The target is an ANTAR domain-containing protein from Amycolatopsis.

Target sequence: MSETTLSPAASSGSPDPTDDVVAMRDRLRFYRSRAEQLQYALDHRLPIEQAKGILAERYQIDIDAAFELLRSFCRNNNMKIHDVARTLVVQPSEGDRRISC

Starting nanobody, numbered sequentially along the chain: QVQLQESGGGLVQAGGSLRLSCAASGTIFKDNIPGWYRQAPGKERELVASITSSGRTNYADSVKGRFTISRDNAKNTVYLQMNSLKPEDTAVYYCAVLGLTLGLLIGIYAYWGQGTQVTVSS

In silico complex, binder last:
């Protein structure tokens, strides 16, 4: 209602092809930014939260204790936490038990 | 080789106290989470208490205020002081060290002691 024109009958969309291109470009930019945000979360944040949950469930400890264990392991082995987290998430069912001798 | 030796279990009357000890070979407690678990007949093993290297403790709700976990790094030993014992605390108590490994796969594991019986008579 900010403009006073009352002539919507020219077309169902924009009558100027440049306006259609600008609208398309803005939509593509929006979806690219959203895809980048989702990729970051998938790569870095989600696996870490999942790994903390796996450790907390397996060891019956709280999330903060699980995170401390994960961080200490990564620090002591010069590994990136999201890499270790992804590994634990993929392989939690079989290779994670040891018997004390 | 890691070896965990538990001691201090036994028979005690309700309301009594026991102190469990777990001595470890080497420096296994430095980078891992030592703790105590228990298993009563017909029940699943449950965490009783754990302590991280930073001193963060975790207790089962059923033992809070009655049990205290502590560690002596010089002796490579973890203790569980159990006060106000109840018949429901009757179980085999296991010392465990919880950790991650770089073996063939990065994995989740625990080293377990042999267990010590705690029996609380009514």
């Amino acid at each position: 209602m900010s403009e006073t024109t009352l002539s919507p009958a020219a077309s169902s969309g924009s009558p100027d092809p440049t306006d259609d291109v600008v609208a398309m470009r803005d939509r593509l930019r929006f979806y690219r930014s959203r895809a980048e945000q989702l990729q970051y979360a998938l790569d870095h944040r989600l696996p870490i939260e999942q790994a903390k949950g796996i450790l907390a469930e397996r060891y019956q400890i709280d999330i903060d204790a699980a995170f401390e264990l994960l961080r200490s392991f990564c620090r002591n082995n010069n590994m990136k936490i999201h890499d270790v987290a992804r590994t634990l998430v993929v392989q939690p069912s079989e290779g994670d038990r040891r018997i004390s001798c | 080789q890691v070896q965990l030796q538990e001691s201090g279990g036994g028979l005690v009357q309700a309301g009594g106290s026991l102190r469990l000890s777990c001595a470890a070979s080497g420096t296994i407690f430095k980078d891992n989470i030592p703790g105590w678990y228990r298993q009563a007949p017909g029940k699943e093993r449950e965490l009783v208490a754990s302590i991280t290297s930073s001193g963060r403790t975790n207790y089962a709700d059923s033992v809070k205020g009655r049990f205290t976990i502590s560690r002596d790094n010089a002796k490579n030993t973890v203790y569980l002081q159990m006060n106000s014992l109840k018949p429901e605390d009757t179980a085999v108590y296991y010392c465990a060290v919880l950790g991650l490994t770089l073996g063939l796969l990065i994995g989740i594991y625990a080293y377990w002691g042999q267990g010590t019986q705690v029996t609380v008579s009514s």

All structures and outcomes here come from computational prediction, not from an assay.

The first candidate, Thr101Val in the binder's CDR3, leaves predicted affinity about the same. Threonine and valine both only graze target Phe73, so exchanging a hydroxyl for a methyl group apparently has little to act on. The starting design remains the baseline.

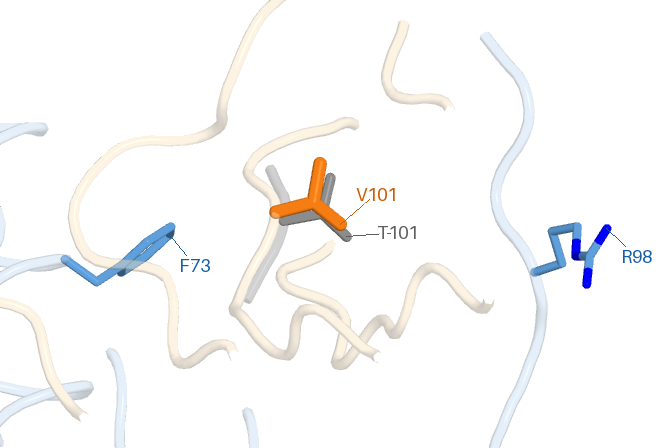
Thr101Val beside target Phe73 and Arg98, with the old side chain in gray, the new one in orange and target residues in blue. Dashes in these pictures mark polar contacts in a single prediction; only those that persist from model to model count as bonds in the text.

Asn32His + Ser54Asp + Leu105Pro is computed to be unfavorable and is dropped. In the baseline, CDR2 Ser54 hydrogen-bonds to target Glu68 through backbone and side chain, while binder Asn32 and Leu105 merely brush target Leu69 and Gln91, respectively. The candidate cannot be placed reliably on the target. Repulsion between the new aspartate and Glu68 is plausible, but the other replacements may contribute.

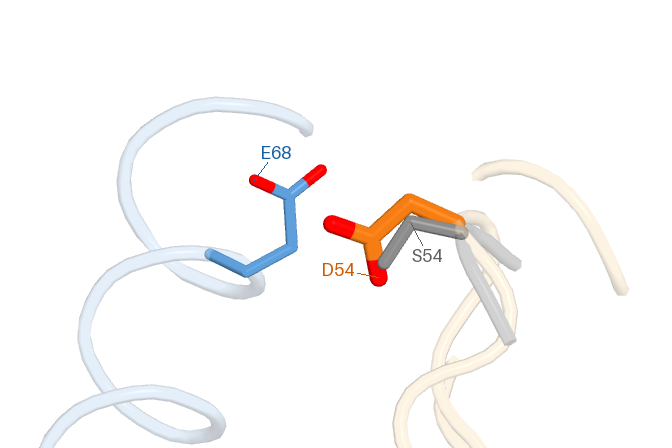
Ser54Asp with target Glu68.

With Ser53Glu + Ile108Phe, predicted affinity rises. In CDR3, Phe108 keeps the isoleucine's contacts with target Leu55, Arg58 and Tyr59 and reaches Ile54 in place of Leu88, while binder Leu100 also gains contact with Leu55. CDR2 position 53 still hydrogen-bonds to target Glu68, now through its backbone. The aromatic ring may fill its largely nonpolar site better, although neither replacement is tested alone. Both enter the baseline.

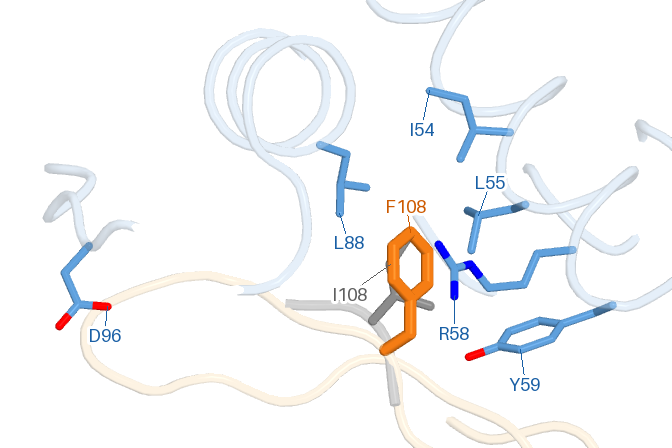
Ile108Phe among target Ile54, Leu55, Arg58, Tyr59, Leu88 and Asp96.

The predicted effect of Asp31Gly in CDR1 is positive. The aspartate hydrogen-bonds to target Ser72 and Asn76, whereas glycine only skims those residues and Leu69. Losing contacts does not explain a gain; perhaps the bonds fail to repay the cost of stripping water from a carboxylate, or glycine relaxes the loop. Gly31 is carried forward.

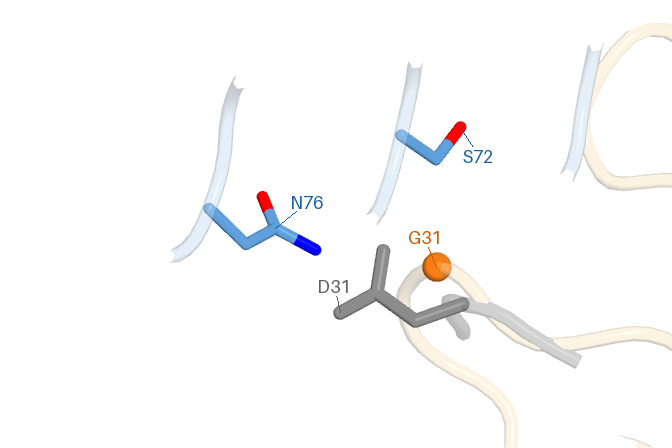
Asp31Gly next to target Ser72 and Asn76.

Predicted affinity falls sharply with Thr52Ile + Gly107Thr, and the baseline stays. In CDR2, Ile52 still rests against target Ala65 and Glu68 but lacks the hydroxyl that bonds to the glutamate. Binder Glu53 and Ser54 lose their hydrogen bonds to Glu68 as well. CDR3 position 107 gives up only a faint contact with target Ile99, so disruption of the polar network is the likelier cause, though a need for glycine's flexibility cannot be excluded.

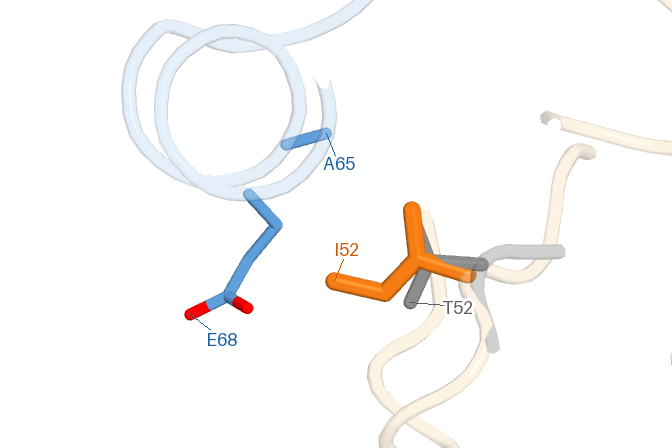
Thr52Ile with target Ala65 and Glu68.

Leu98His + Leu105Gly + Ala110Asp, all in CDR3, is computed to be neutral and is not kept. His98 lies against target Tyr59 as leucine does, Gly105 loses a slight contact with target Gln91, and Asp110 forms a salt bridge to target Arg58. Losses elsewhere may offset that bridge: binder Tyr37 no longer bonds to the Tyr59 backbone, and binder Asn58 trades contacts with target Ile61 and the Asp62 backbone for a bond to the Gln60 backbone.

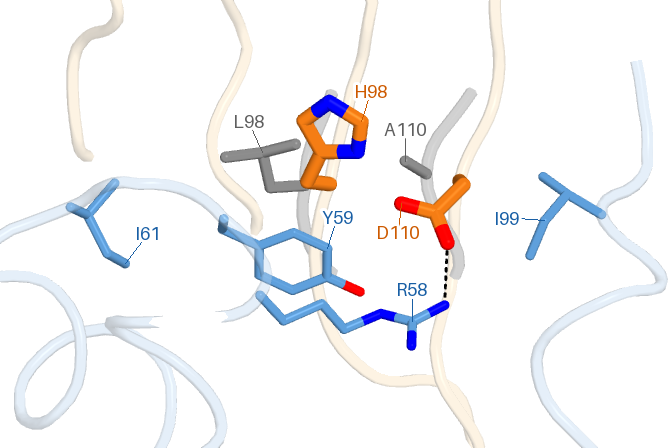
Ala110Asp and Leu98His near target Arg58, Tyr59, Ile61 and Ile99.

For Gly31Leu + Ser50Tyr, the predicted effect is negative. Both new side chains add contacts, Leu31 with target Asn76 and CDR2 Tyr50 with target Ile61, Ala65 and, by hydrogen bonding, Asp62. However, binder Arg56 and Asn58 lose contacts with the very residues the tyrosine reaches, and binder Glu53 sits near the like charge of target Glu68. The bulky ring may be displacing useful neighbors. Neither replacement is retained.

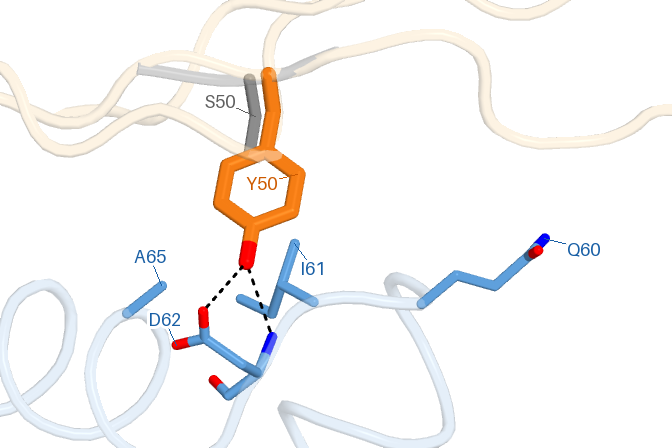
Ser50Tyr beside target Gln60, Ile61, Asp62 and Ala65.

Ile106Tyr + Phe108Tyr + Tyr111Asn makes little difference to predicted affinity, leaving the baseline in place. Binder position 106 loses its packing against target Thr87 and its backbone bond to Gln91, and position 111 loses a marginal contact with target Ser100. Tyr108 keeps much of the phenylalanine's packing and hydrogen-bonds to the backbone of target Leu88, while binder Leu102 picks up target Val84 and Thr87. Gains and losses within CDR3 may cancel.

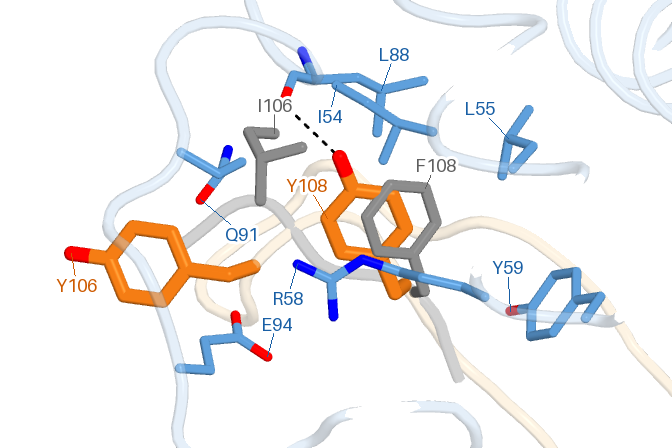
Phe108Tyr and Ile106Tyr with target Ile54, Leu55, Arg58, Tyr59, Leu88, Gln91 and Glu94.

Lys30Asn in CDR1 has no appreciable predicted effect and is not adopted. Either side chain makes only glancing contact with target Asn76, which suggests that the positive charge contributes little at this edge of the interface.

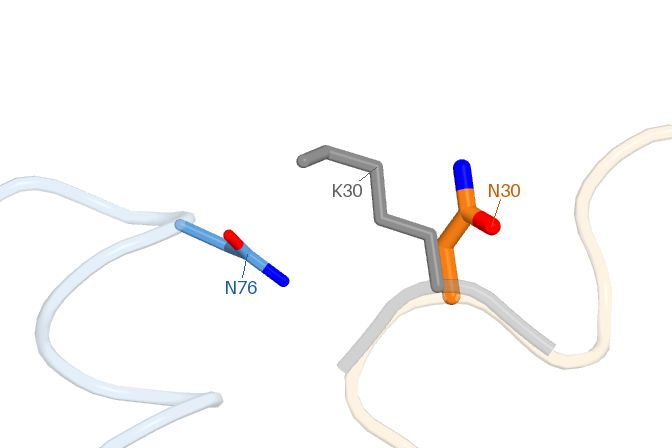
Lys30Asn near target Asn76.

Ser50Asp + Arg56Lys + Asn58Arg in CDR2 is computed to be strongly unfavorable and is discarded. Lys56 forms salt bridges with target Asp62 and Asp64 but lacks arginine's packing against Asp64 and Ala65. The binder's new Arg58 bonds to the backbone of target Gln60 instead of to Asp62, and Asp50 brings a charge near nonpolar target Ile61. Framework Tyr37 and Leu47 also lose contacts. Charge pairing alone seems unable to replace the original fit.

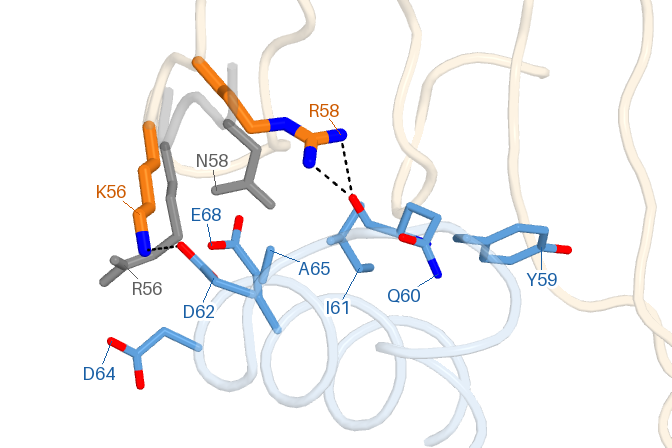
Asn58Arg and Arg56Lys with target Tyr59, Gln60, Ile61, Asp62, Asp64, Ala65 and Glu68.

Arg56Ser + Asn58Gln + Gly99Ile has a large negative predicted effect, so the baseline holds. The short Ser56 loses the salt bridge to target Asp64 and finds no stable partner, although Gln58 still engages the target's Gln60 to Asp62 loop. In CDR3, Ile99 lacks glycine's backbone hydrogen bond to target Tyr59, and adjacent Leu100 separates from target Leu55. Either the lost bridge or the altered CDR3 could account for much of the decline.

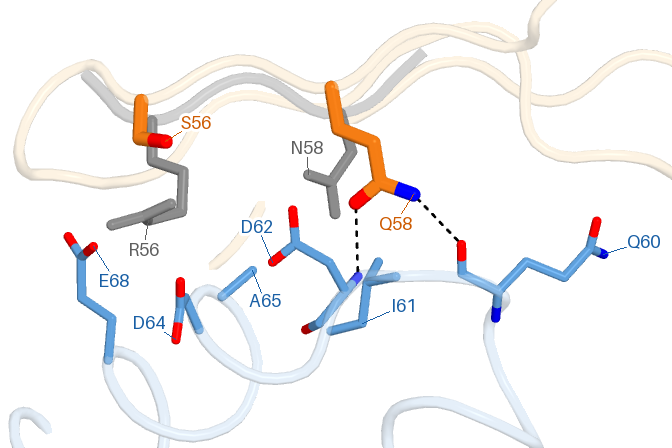
Asn58Gln and Arg56Ser alongside target Gln60, Ile61, Asp62, Asp64, Ala65 and Glu68.

Predicted affinity holds roughly steady with Ser50Thr + Leu98Phe + Tyr111Glu, which is not carried forward. Thr50 gains packing against target Ile61, but binder Asn58 loses that contact and its hydrogen bonds to target Asp62, possibly an even trade. Phe98 meets target Tyr59 as leucine and histidine do, suggesting a tolerant position, and Glu111 makes no lasting contact.

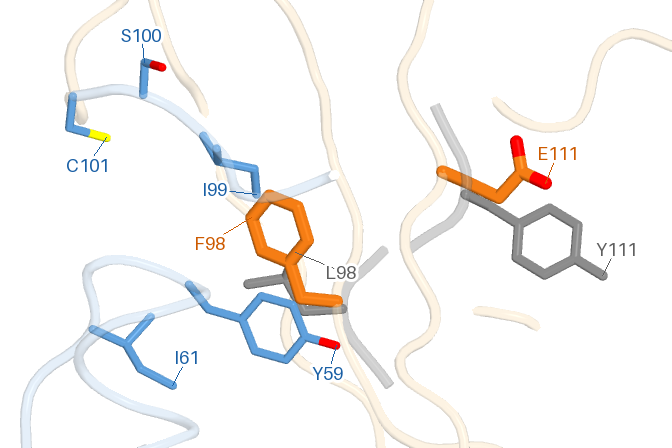
Leu98Phe and Tyr111Glu with target Tyr59, Ile61, Ile99, Ser100 and Cys101.

With Arg56Lys + Leu100Glu, predicted affinity falls steeply, and the candidate is set aside. No dependable binding arrangement emerges. In the baseline, CDR3 Leu100 nestles among target Leu55, Phe73 and Leu88, where burying a carboxylate should be costly. The lysine may share responsibility, since it replaces an arginine that both packs against and pairs with target Asp64.

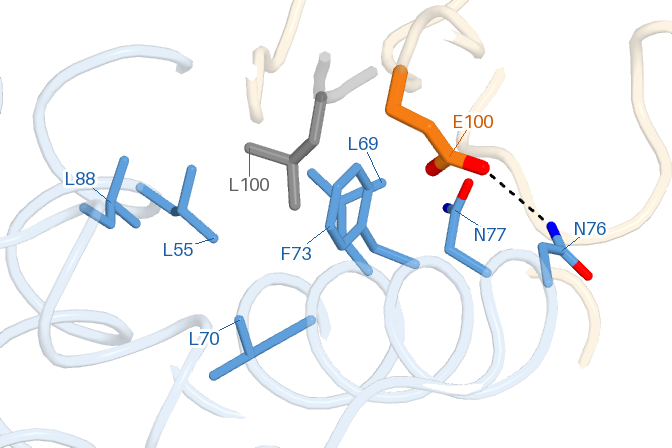
Leu100Glu with target residues including Leu55, Leu69, Phe73 and Leu88.

Leu98Gly + Leu100Lys is computed to be highly unfavorable and is also rejected. Its placement on the target is again uncertain. Glycine removes the side chain that meets target Tyr59, and lysine puts a charge where leucine meets the hydrophobic patch. Opposite charges at binder position 100 thus accompany similar declines, which points to a need for nonpolar character, though neither is tested alone.

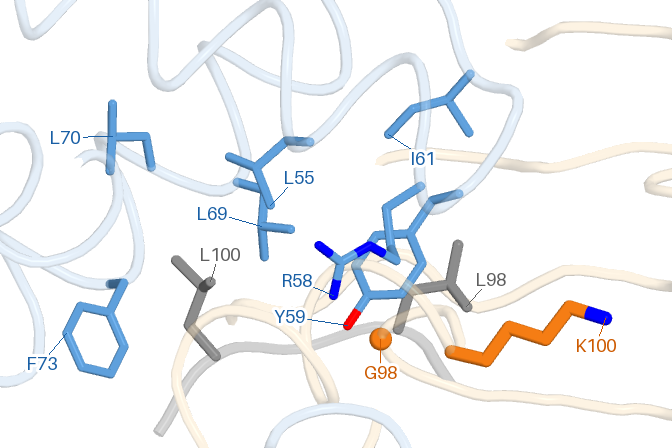
Leu100Lys and Leu98Gly, laid onto the earlier design's pose, with target residues including Leu55, Tyr59 and Phe73.

Ile33Leu + Leu98His + Leu105Gly is computed to be favorable and becomes the baseline. CDR1 position 33 shifts its packing from target Ala65 and Leu69 to Tyr59 and Ile61. His98 keeps contact with Tyr59, and Gly105 remains peripheral. The gain comes despite lost hydrogen bonds from binder Tyr37 and Tyr109 to Tyr59, and from binder Asn58 to the side chain of target Asp62. Because the same CDR3 replacements are neutral alongside Ala110Asp, Leu33 is a likely contributor, but that comparison does not isolate it.

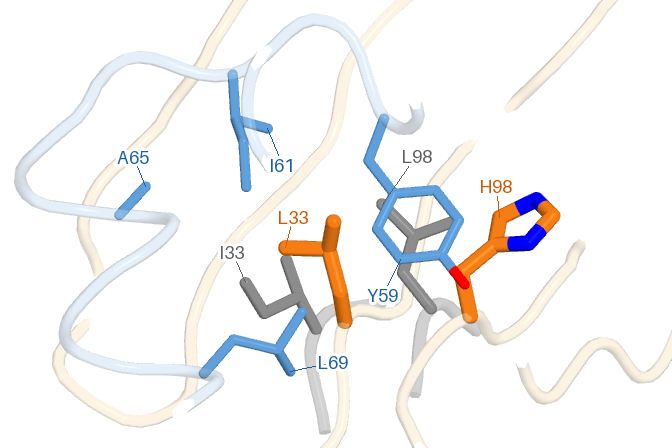
Ile33Leu and Leu98His with target Tyr59, Ile61, Ala65 and Leu69.

Gly31Phe + Phe108Asn lowers predicted affinity and is not kept. Phe31 gains contact with target Asn76. Asn108 hydrogen-bonds to target Tyr59 and, backbone to backbone, to Asp96, but gives up the ring's packing against target Ile54, Leu55 and Leu88. Binder Leu100 loses Leu88 too. The polar bonds probably fail to replace the nonpolar contact, although bulk at position 31 may also hurt.

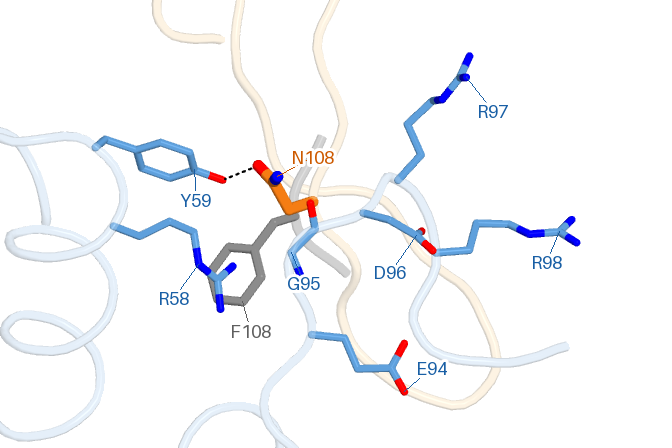
Phe108Asn near target Arg58, Tyr59 and Glu94 through Arg98.

The predicted effect of Leu33Asp is strongly negative, and the baseline is unchanged. Leucine's packing against target Tyr59 and Ile61 disappears, and the aspartate only brushes target Ala65 and Leu69. Binder Tyr37 and Tyr109 regain their hydrogen bonds to Tyr59 without rescuing the candidate. This single replacement suggests that the nonpolar surface here accommodates a short, charged side chain poorly.

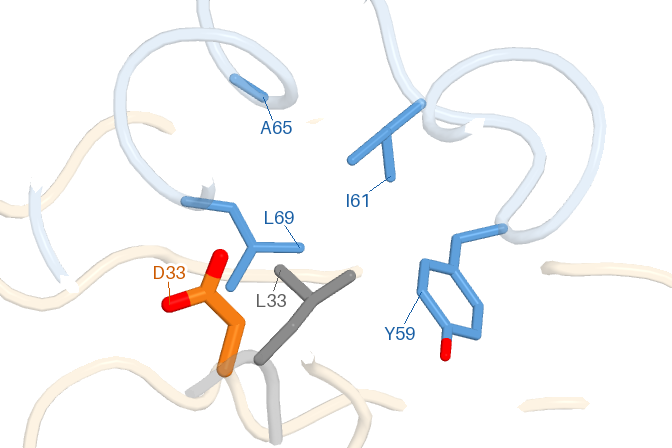
Leu33Asp among target Tyr59, Ile61, Ala65 and Leu69.

The best design overall carries Asp31Gly + Ile33Leu + Ser53Glu + Leu98His + Leu105Gly + Ile108Phe. Its predicted affinity is far above that of the starting nanobody, and its interface is modelled with confidence.

Final sequence: QVQLQESGGGLVQAGGSLRLSCAASGTIFKGNLPGWYRQAPGKERELVASITESGRTNYADSVKGRFTISRDNAKNTVYLQMNSLKPEDTAVYYCAVHGLTLGLGIGFYAYWGQGTQVTVSS

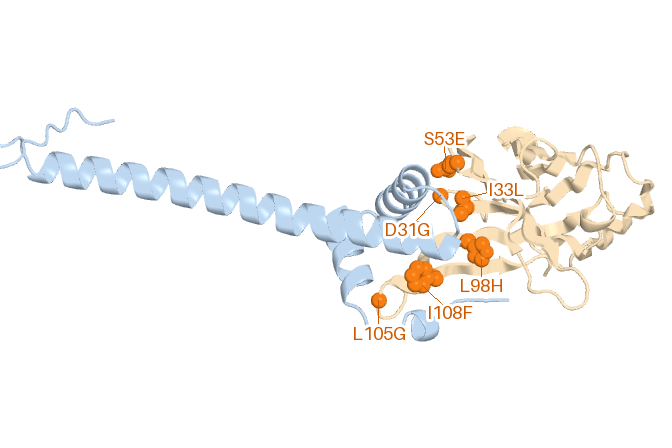
The final complex, with the target in pale blue, the binder in pale orange and side chains that differ from the start as orange spheres.

Against this target, the predictions favor a hydrophobic core flanked by a closely fitted polar CDR2. The core calls for leucine at binder position 100 against target Leu55, Phe73 and Leu88, an aromatic ring at 108 against target Ile54, Leu55 and Arg58, and an aliphatic residue at 33, where leucine reaches target Tyr59 and Ile61. Binder Leu102 and Ile106 extend the packing around target Phe73, and binder Gly99 supplies a backbone bond to target Tyr59. In CDR2, the favored residues are the small hydroxyl-bearing Thr52 and Ser54 for target Glu68, Arg56 for target Asp62 and Asp64, and Asn58 for the target loop at Ile61.

Binder positions 30 and 101 tolerate the replacements tried, position 98 appears to accept several sizeable side chains, and glycine is preferred at 31. The predictions argue against aspartate at 33 and, from combined replacements only, against charge at 100, a small polar residue at 108, bulk at 31 or 50, and disturbance of the CDR2 network. An added hydrogen bond or salt bridge brings no reliable predicted gain when existing contacts are lost with it.